# Side-chain replacements in a minibinder against an Lcl C-terminal domain protein

The target was an Lcl C-terminal domain-containing protein from Gammaproteobacteria. Its binding site combined strands, neighbouring loops and a short helical stretch.

Target sequence: MHKANRTPMLTCLLTLLLPAVSTAQTCNTAHLVAATPSSQFTDNNDGTITDKKTKLTWKKCSEAQLWNSNTGECDGIANAYTWQEALAQVPLANSERFAEKTDWRLPSFQELASLVETQCSEPSINLSVFPGTSPEVFWSASPYGSKSDFAHYVNFNIGQISASNKTETYLVRLVRGNVW

Starting binder: NEELEELREIIDEFEERLEEIADELGVDAPYDPNNPDSQRLLAASMILIAMLDILIDMKQAVEELE

All structures were computed, and every statement about binding came from a prediction, not a measurement.

The 66-residue binder used two helices and their connecting loop. Helix 1 lay against target Phe109, Gln110 and Tyr144, and the loop hydrogen-bonded to target Ser162 and Ala163. Helix 2 ran from target Ile158 across Ile161 towards Lys53 and Trp180. Each step modified the parent sequence, meaning the best design at that point.

## Target Ile161 and its surroundings

The first step changed binder Ala22 to Gln and Lys59 to Arg, residues that had rested on target Phe109 and Trp180, respectively. Predicted binding was greatly reduced. Gln22 kept its contact and added a hydrogen bond to the target Ile161 backbone, while Arg59 found no stable partner. The added bond was evidently not enough, although neither replacement could be blamed individually.

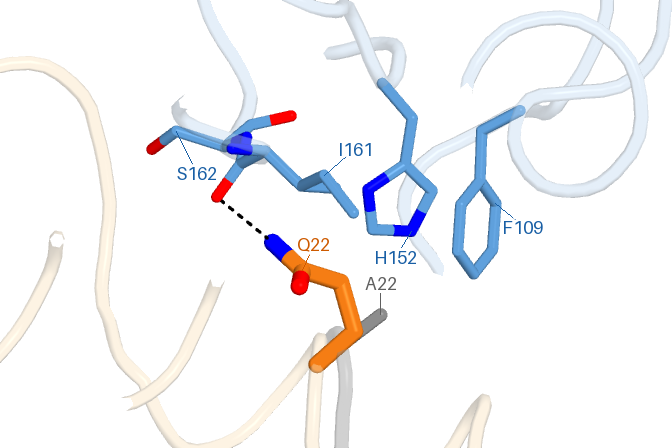
Ala22 to Gln beside target Phe109 and Ile161, with the old side chain gray, the new one orange and target residues blue. The close-ups each come from a single predicted structure, whose polar contacts are dashed; the text goes by what most predictions agree on, which may be fewer bonds.

Binder Leu42 to Met was next paired with Ile49 to Tyr. In helix 2, Leu42 had touched target Ile158 and Gln160, and Ile49 had touched target Val116 and Ile161. The variant was a far poorer predicted binder and could not be placed reliably. Tyrosine may have been too bulky for this aliphatic patch.

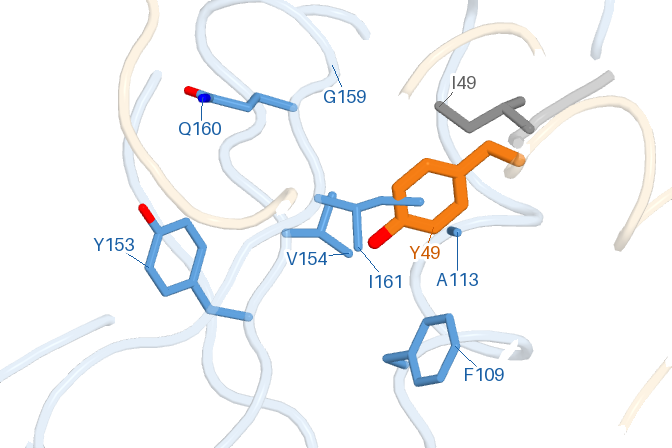
Ile49 to Tyr, overlaid on the parent pose near target Phe109, Ala113 and Ile161.

Binder Ile49 to Asp and Lys59 to Ala altered the residues facing that same patch and target Trp180. Predicted affinity was much lower, and no dependable pose emerged. Burying a carboxylate among hydrophobic side chains was a plausible cost, though the shortened residue 59 may have contributed.

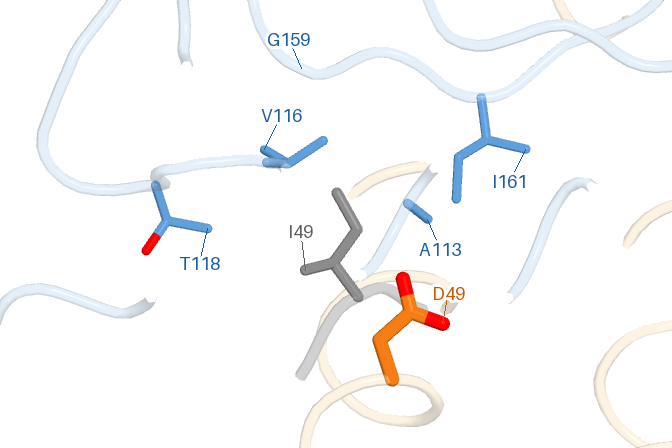
Ile49 to Asp, overlaid on the parent pose near target Val116 and Ile161.

The next step combined binder Glu19 to Lys with Leu42 to Asp. Glu19 had contacted target Phe109 and hydrogen-bonded to Gln110, while Leu42 had covered target Ile158. Predicted binding fell sharply, leaving the arrangement of the complex uncertain. The charge reversal, the new charge beside an isoleucine, or both could have been responsible.

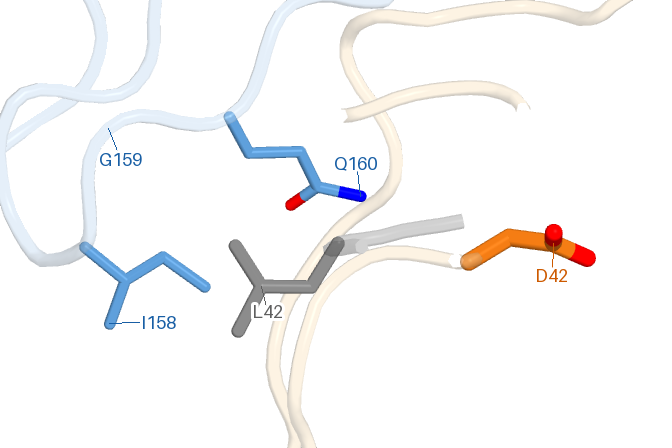
Leu42 to Asp, overlaid on the parent pose near target Ile158 and Gln160.

Binder Leu48 to Trp changed a helix 2 residue that had leaned on target Ile161. Predicted affinity was lower. The indole reached target Phe109 and Gln110 as well, but the binder shifted, and its Glu19 and Ala22 lost contact with Phe109. The larger ring probably competed with helix 1 for that surface.

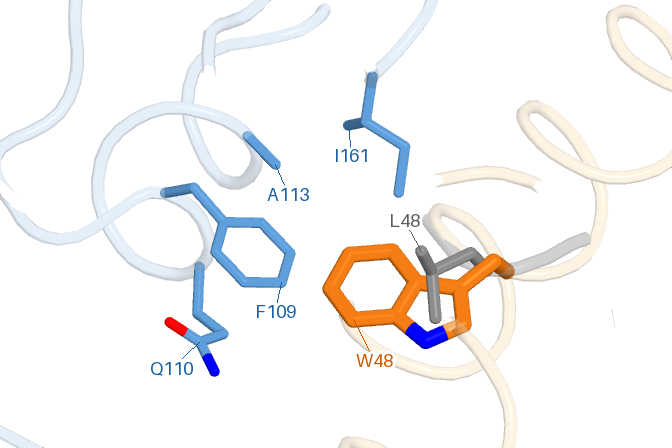
Leu48 to Trp among target Phe109, Gln110 and Ile161.

Binder Leu48 to Tyr put a different ring at the same contact with target Ile161. This variant was also a poorer predicted binder. Tyr48 still touched Ile161, but the pose moved and helix 1 lost contacts with target Phe109 and Gln110. Both results suggested too little room for an aromatic side chain.

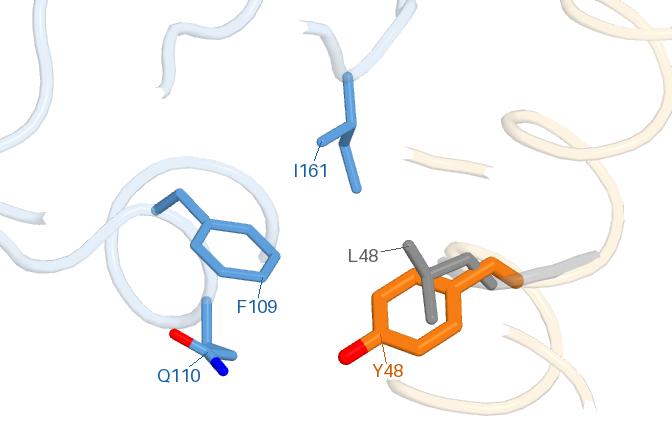
Leu48 to Tyr beside target Phe109, Gln110 and Ile161.

Binder Asp28 to Asn accompanied Ile49 to Trp. Loop residue Asp28 had touched target Tyr153 and used its backbone to bond to Ser162 and Ala163, while Ile49 had met target Val116 and Ile161. Predicted binding was greatly reduced, with no trustworthy pose. Crowding at position 49 was again plausible, but the loop replacement could not be excluded.

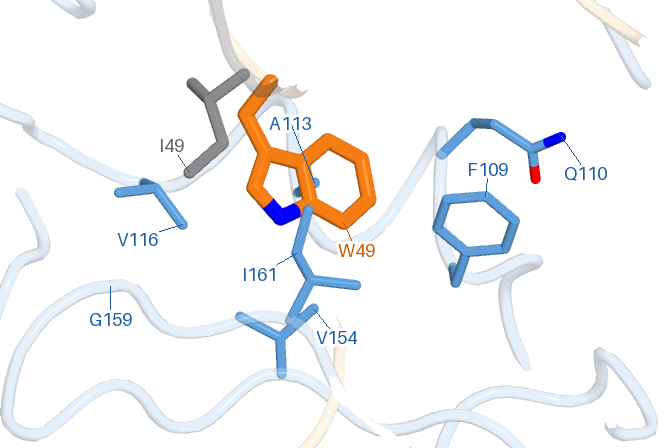
Ile49 to Trp, overlaid on the parent pose near target Ala113, Val116 and Ile161.

## The region around target Ile158 and Gly159

Binder Leu42 to Met was then made alone, at the contact with target Ile158 and Gln160. Predicted affinity was lower. Met42 retained only Ile158, and binder Met46 lost contact with target Gly159, so branched leucine seemed to fit better. The loss was smaller than when Ile49 to Tyr had come with it, implicating the tyrosine in that earlier result.

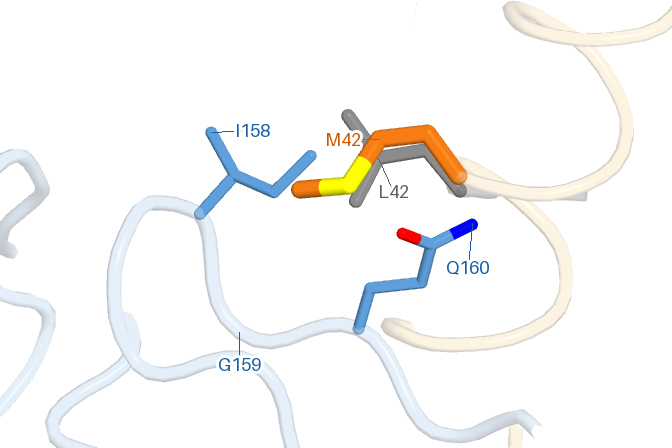
Leu42 to Met beside target Ile158, Gly159 and Gln160.

Binder Met46 to His replaced a helix 2 side chain lying against target Thr118 and Gly159. Predicted binding improved, and the variant became the parent sequence. His46 kept both contacts and hydrogen-bonded to the backbone of target Ile158 and Gly159. The imidazole probably satisfied backbone polar groups that methionine could only cover.

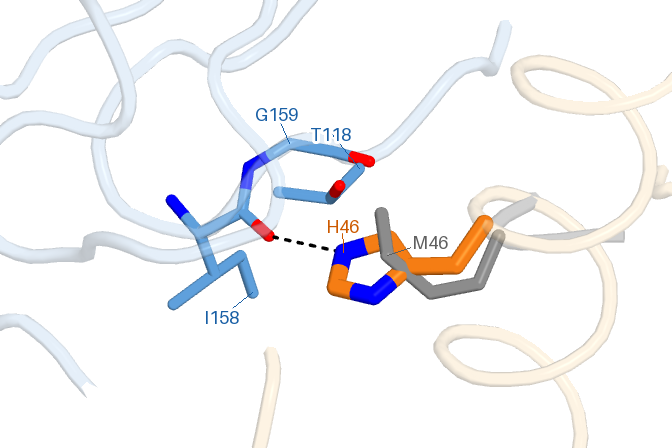
Met46 to His beside target Thr118, Ile158 and Gly159.

On this parent sequence, binder Ile49 to Phe altered only the residue facing target Val116 and Ile161. The result was a far poorer predicted binder that lacked a reliable pose. Because phenylalanine is also hydrophobic, the position appeared to require the size and shape of isoleucine as well as its nonpolar character.

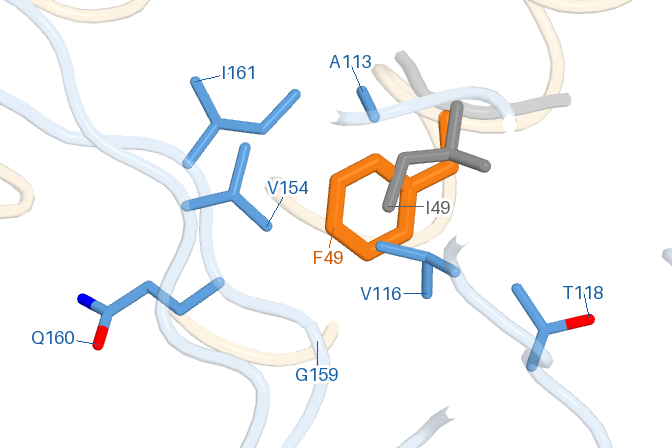
Ile49 to Phe near target Ala113, Val116 and Ile161.

Binder Tyr31 to Phe removed the hydroxyl from a loop residue resting on target Ile158. Predicted binding was essentially unchanged, and tyrosine was retained. Phe31 made the same contact, suggesting that the hydroxyl contributed little.

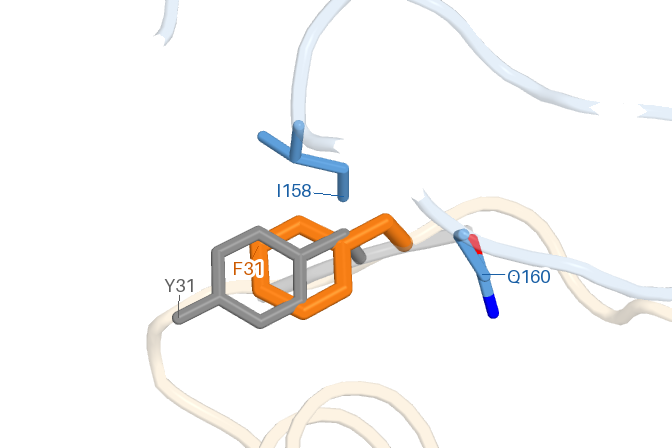
Tyr31 to Phe beside target Ile158 and Gln160.

## The binder loop and the far end of helix 2

Binder Val27 to Phe was combined with Gln60 to Trp. Val27 had contacted target Tyr144, Phe150 and Ala163, whereas Gln60 had only grazed target Lys53. Predicted affinity stayed about the same, and neither replacement was kept. Phe27 additionally reached target Lys147, and Trp60 met target Thr54 and Lys55 and bonded to the Lys53 backbone. Binder Asp28 lost its hold on target Tyr153, which may have offset these gains.

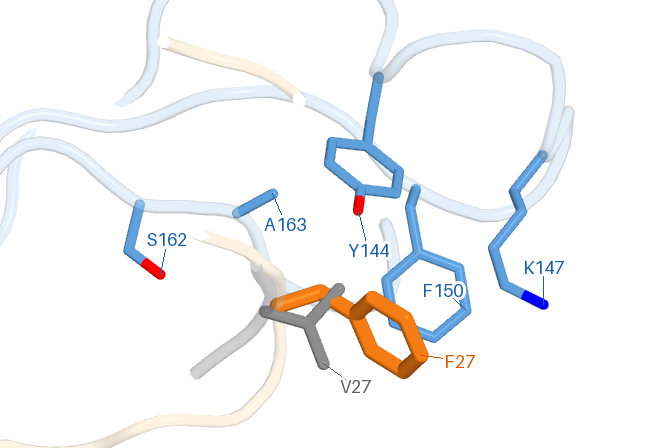
Val27 to Phe among target Tyr144, Lys147, Phe150 and Ala163.

Binder Leu52 to Tyr and Ile56 to Asn followed. Leu52 had touched target Gln110, and Ile56 had touched target Lys53, Thr54 and Trp180. Predicted binding was largely unchanged, so the parent sequence stood. Tyr52 added target Phe109, and Asn56 gave up target Trp180, which instead met binder Arg8, Ile11 and Asp12. Lost hydrogen bonds from binder Asp23 and Asp28 possibly cancelled any benefit.

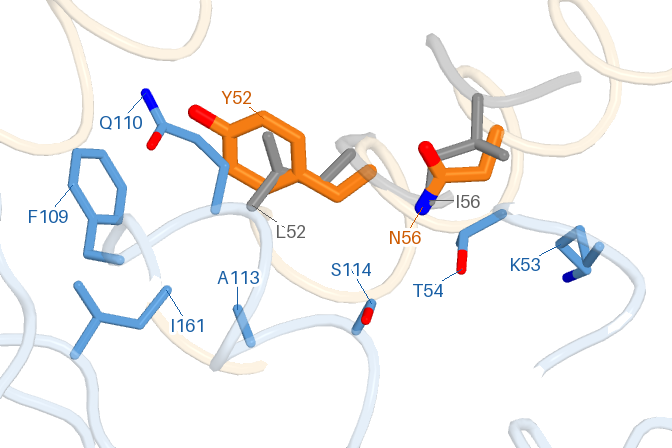
Leu52 to Tyr and Ile56 to Asn with target Lys53, Thr54, Phe109 and Gln110.

Binder Asp28 to Gly came with Leu42 to Val. Asp28 had engaged target Tyr153, Ala163 and Ser164, and Leu42 had covered target Ile158 and Gln160. Predicted affinity was lower. Val42 kept both partners, but the pose shifted, Gly28 bonded through its backbone to target His152 and Ile161, and helix 1 lost contacts. The flexibility of glycine may have let the loop slip, although its effect was not isolated.

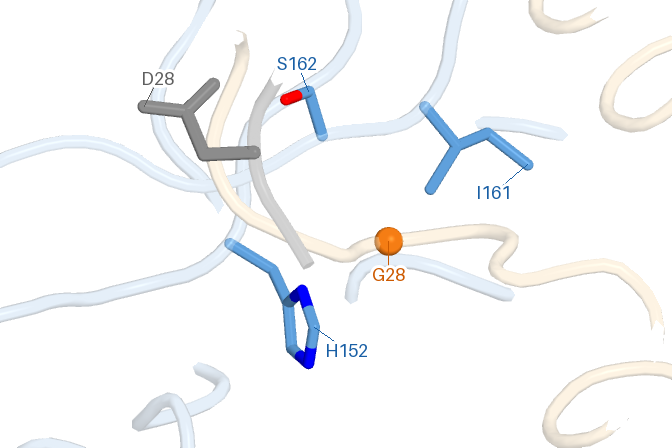
Asp28 to Gly near target His152, Ile161 and Ser162, with the parent binder overlaid on the new pose.

The next step changed binder Asp53 to Ser and Ile56 to Ala. Asp53 had formed a salt bridge with target Lys53, and Ile56 had lain against target Lys53, Thr54 and Trp180. The variant was a better predicted binder and became the parent sequence. Ser53 hydrogen-bonded to the lysine, Ala56 made only glancing contact, and binder Arg8, Ile11 and Asp12 engaged target Trp180. Smaller side chains may have let this end settle more comfortably. However, the same Trp180 contacts had appeared with Tyr52 and Asn56 without a net gain, so they did not fully explain the result, and neither replacement could be credited alone.

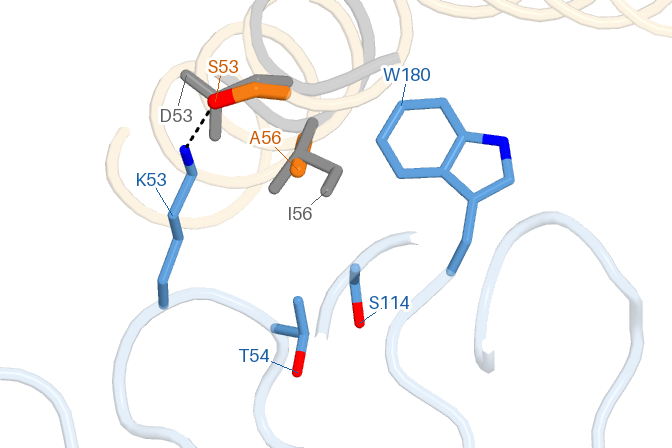
Asp53 to Ser and Ile56 to Ala with target Lys53, Thr54 and Trp180.

Binder Val27 to Phe was then made alone, where valine had touched target Tyr144 and Phe150. Predicted binding was about the same, and valine stayed. The ring added target Lys147 and Ala163, but binder Asp28 lost contacts with target Tyr153 and Ser162. Extra bulk again seemed to trade one loop contact for another.

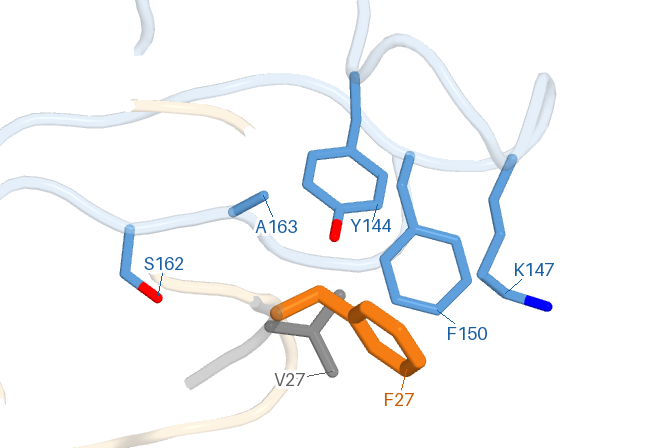
Val27 to Phe beside target Tyr144, Lys147, Phe150 and Ala163.

Binder Leu52 to Ser shortened the side chain resting on target Gln110. Predicted binding was reduced. Ser52 scarcely reached Gln110, and binder Asp28 lost contacts with target Tyr153 and Ser162. Those loop losses had been tolerated in the preceding step, so weaker packing at position 52 was the likelier cause.

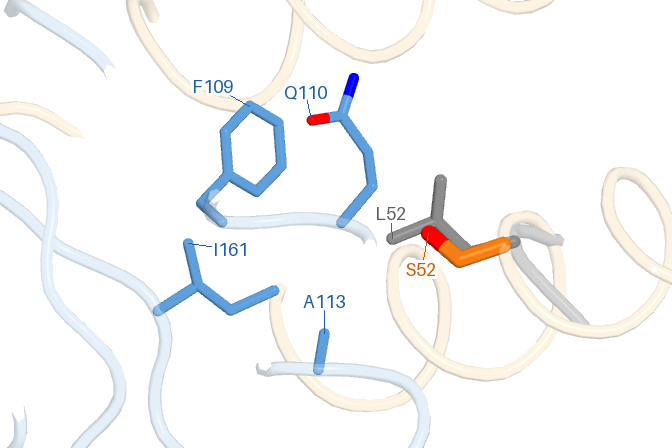
Leu52 to Ser near target Phe109, Gln110 and Ala113.

## The interface as a whole

The best design carried Met46 to His, Asp53 to Ser and Ile56 to Ala, and its predicted affinity was much higher than that of the starting binder.

Final binder: NEELEELREIIDEFEERLEEIADELGVDAPYDPNNPDSQRLLAASHILIAMLSILADMKQAVEELE

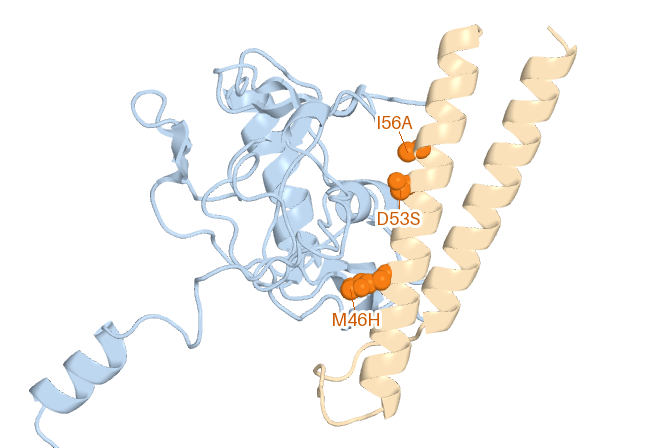
The final complex, with the target pale blue, the binder pale orange and the side chains of binder His46, Ser53 and Ala56 as orange spheres.

The predictions favored an aliphatic core of binder Leu42, Leu48 and Ile49 over target Val116, Ile158, Gln160 and Ile161, with binder His46 bonding to the adjacent target backbone. Position 52 suited a side chain large enough to reach target Gln110, such as leucine. Small residues at binder positions 53 and 56 were favored as a pair, in a model where binder Asp57 kept a salt bridge to target Lys53 and both helices met target Trp180.

Binder Glu19, Ala22 and Asp23 held helix 1 against target Phe109, Gln110, Tyr144 and His152, while binder Asp28 tied the loop to the target strands. Positions 27 and 31 tolerated phenylalanine without benefit. The predictions disfavored aromatic rings at 48 and 49, methionine at 42 and serine at 52. On the weaker evidence of paired replacements, they also argued against aspartate at 42 or 49, lysine at 19, glutamine at 22 and glycine at 28. Added contacts did not improve predicted binding when they came with a shifted pose that loosened helix 1.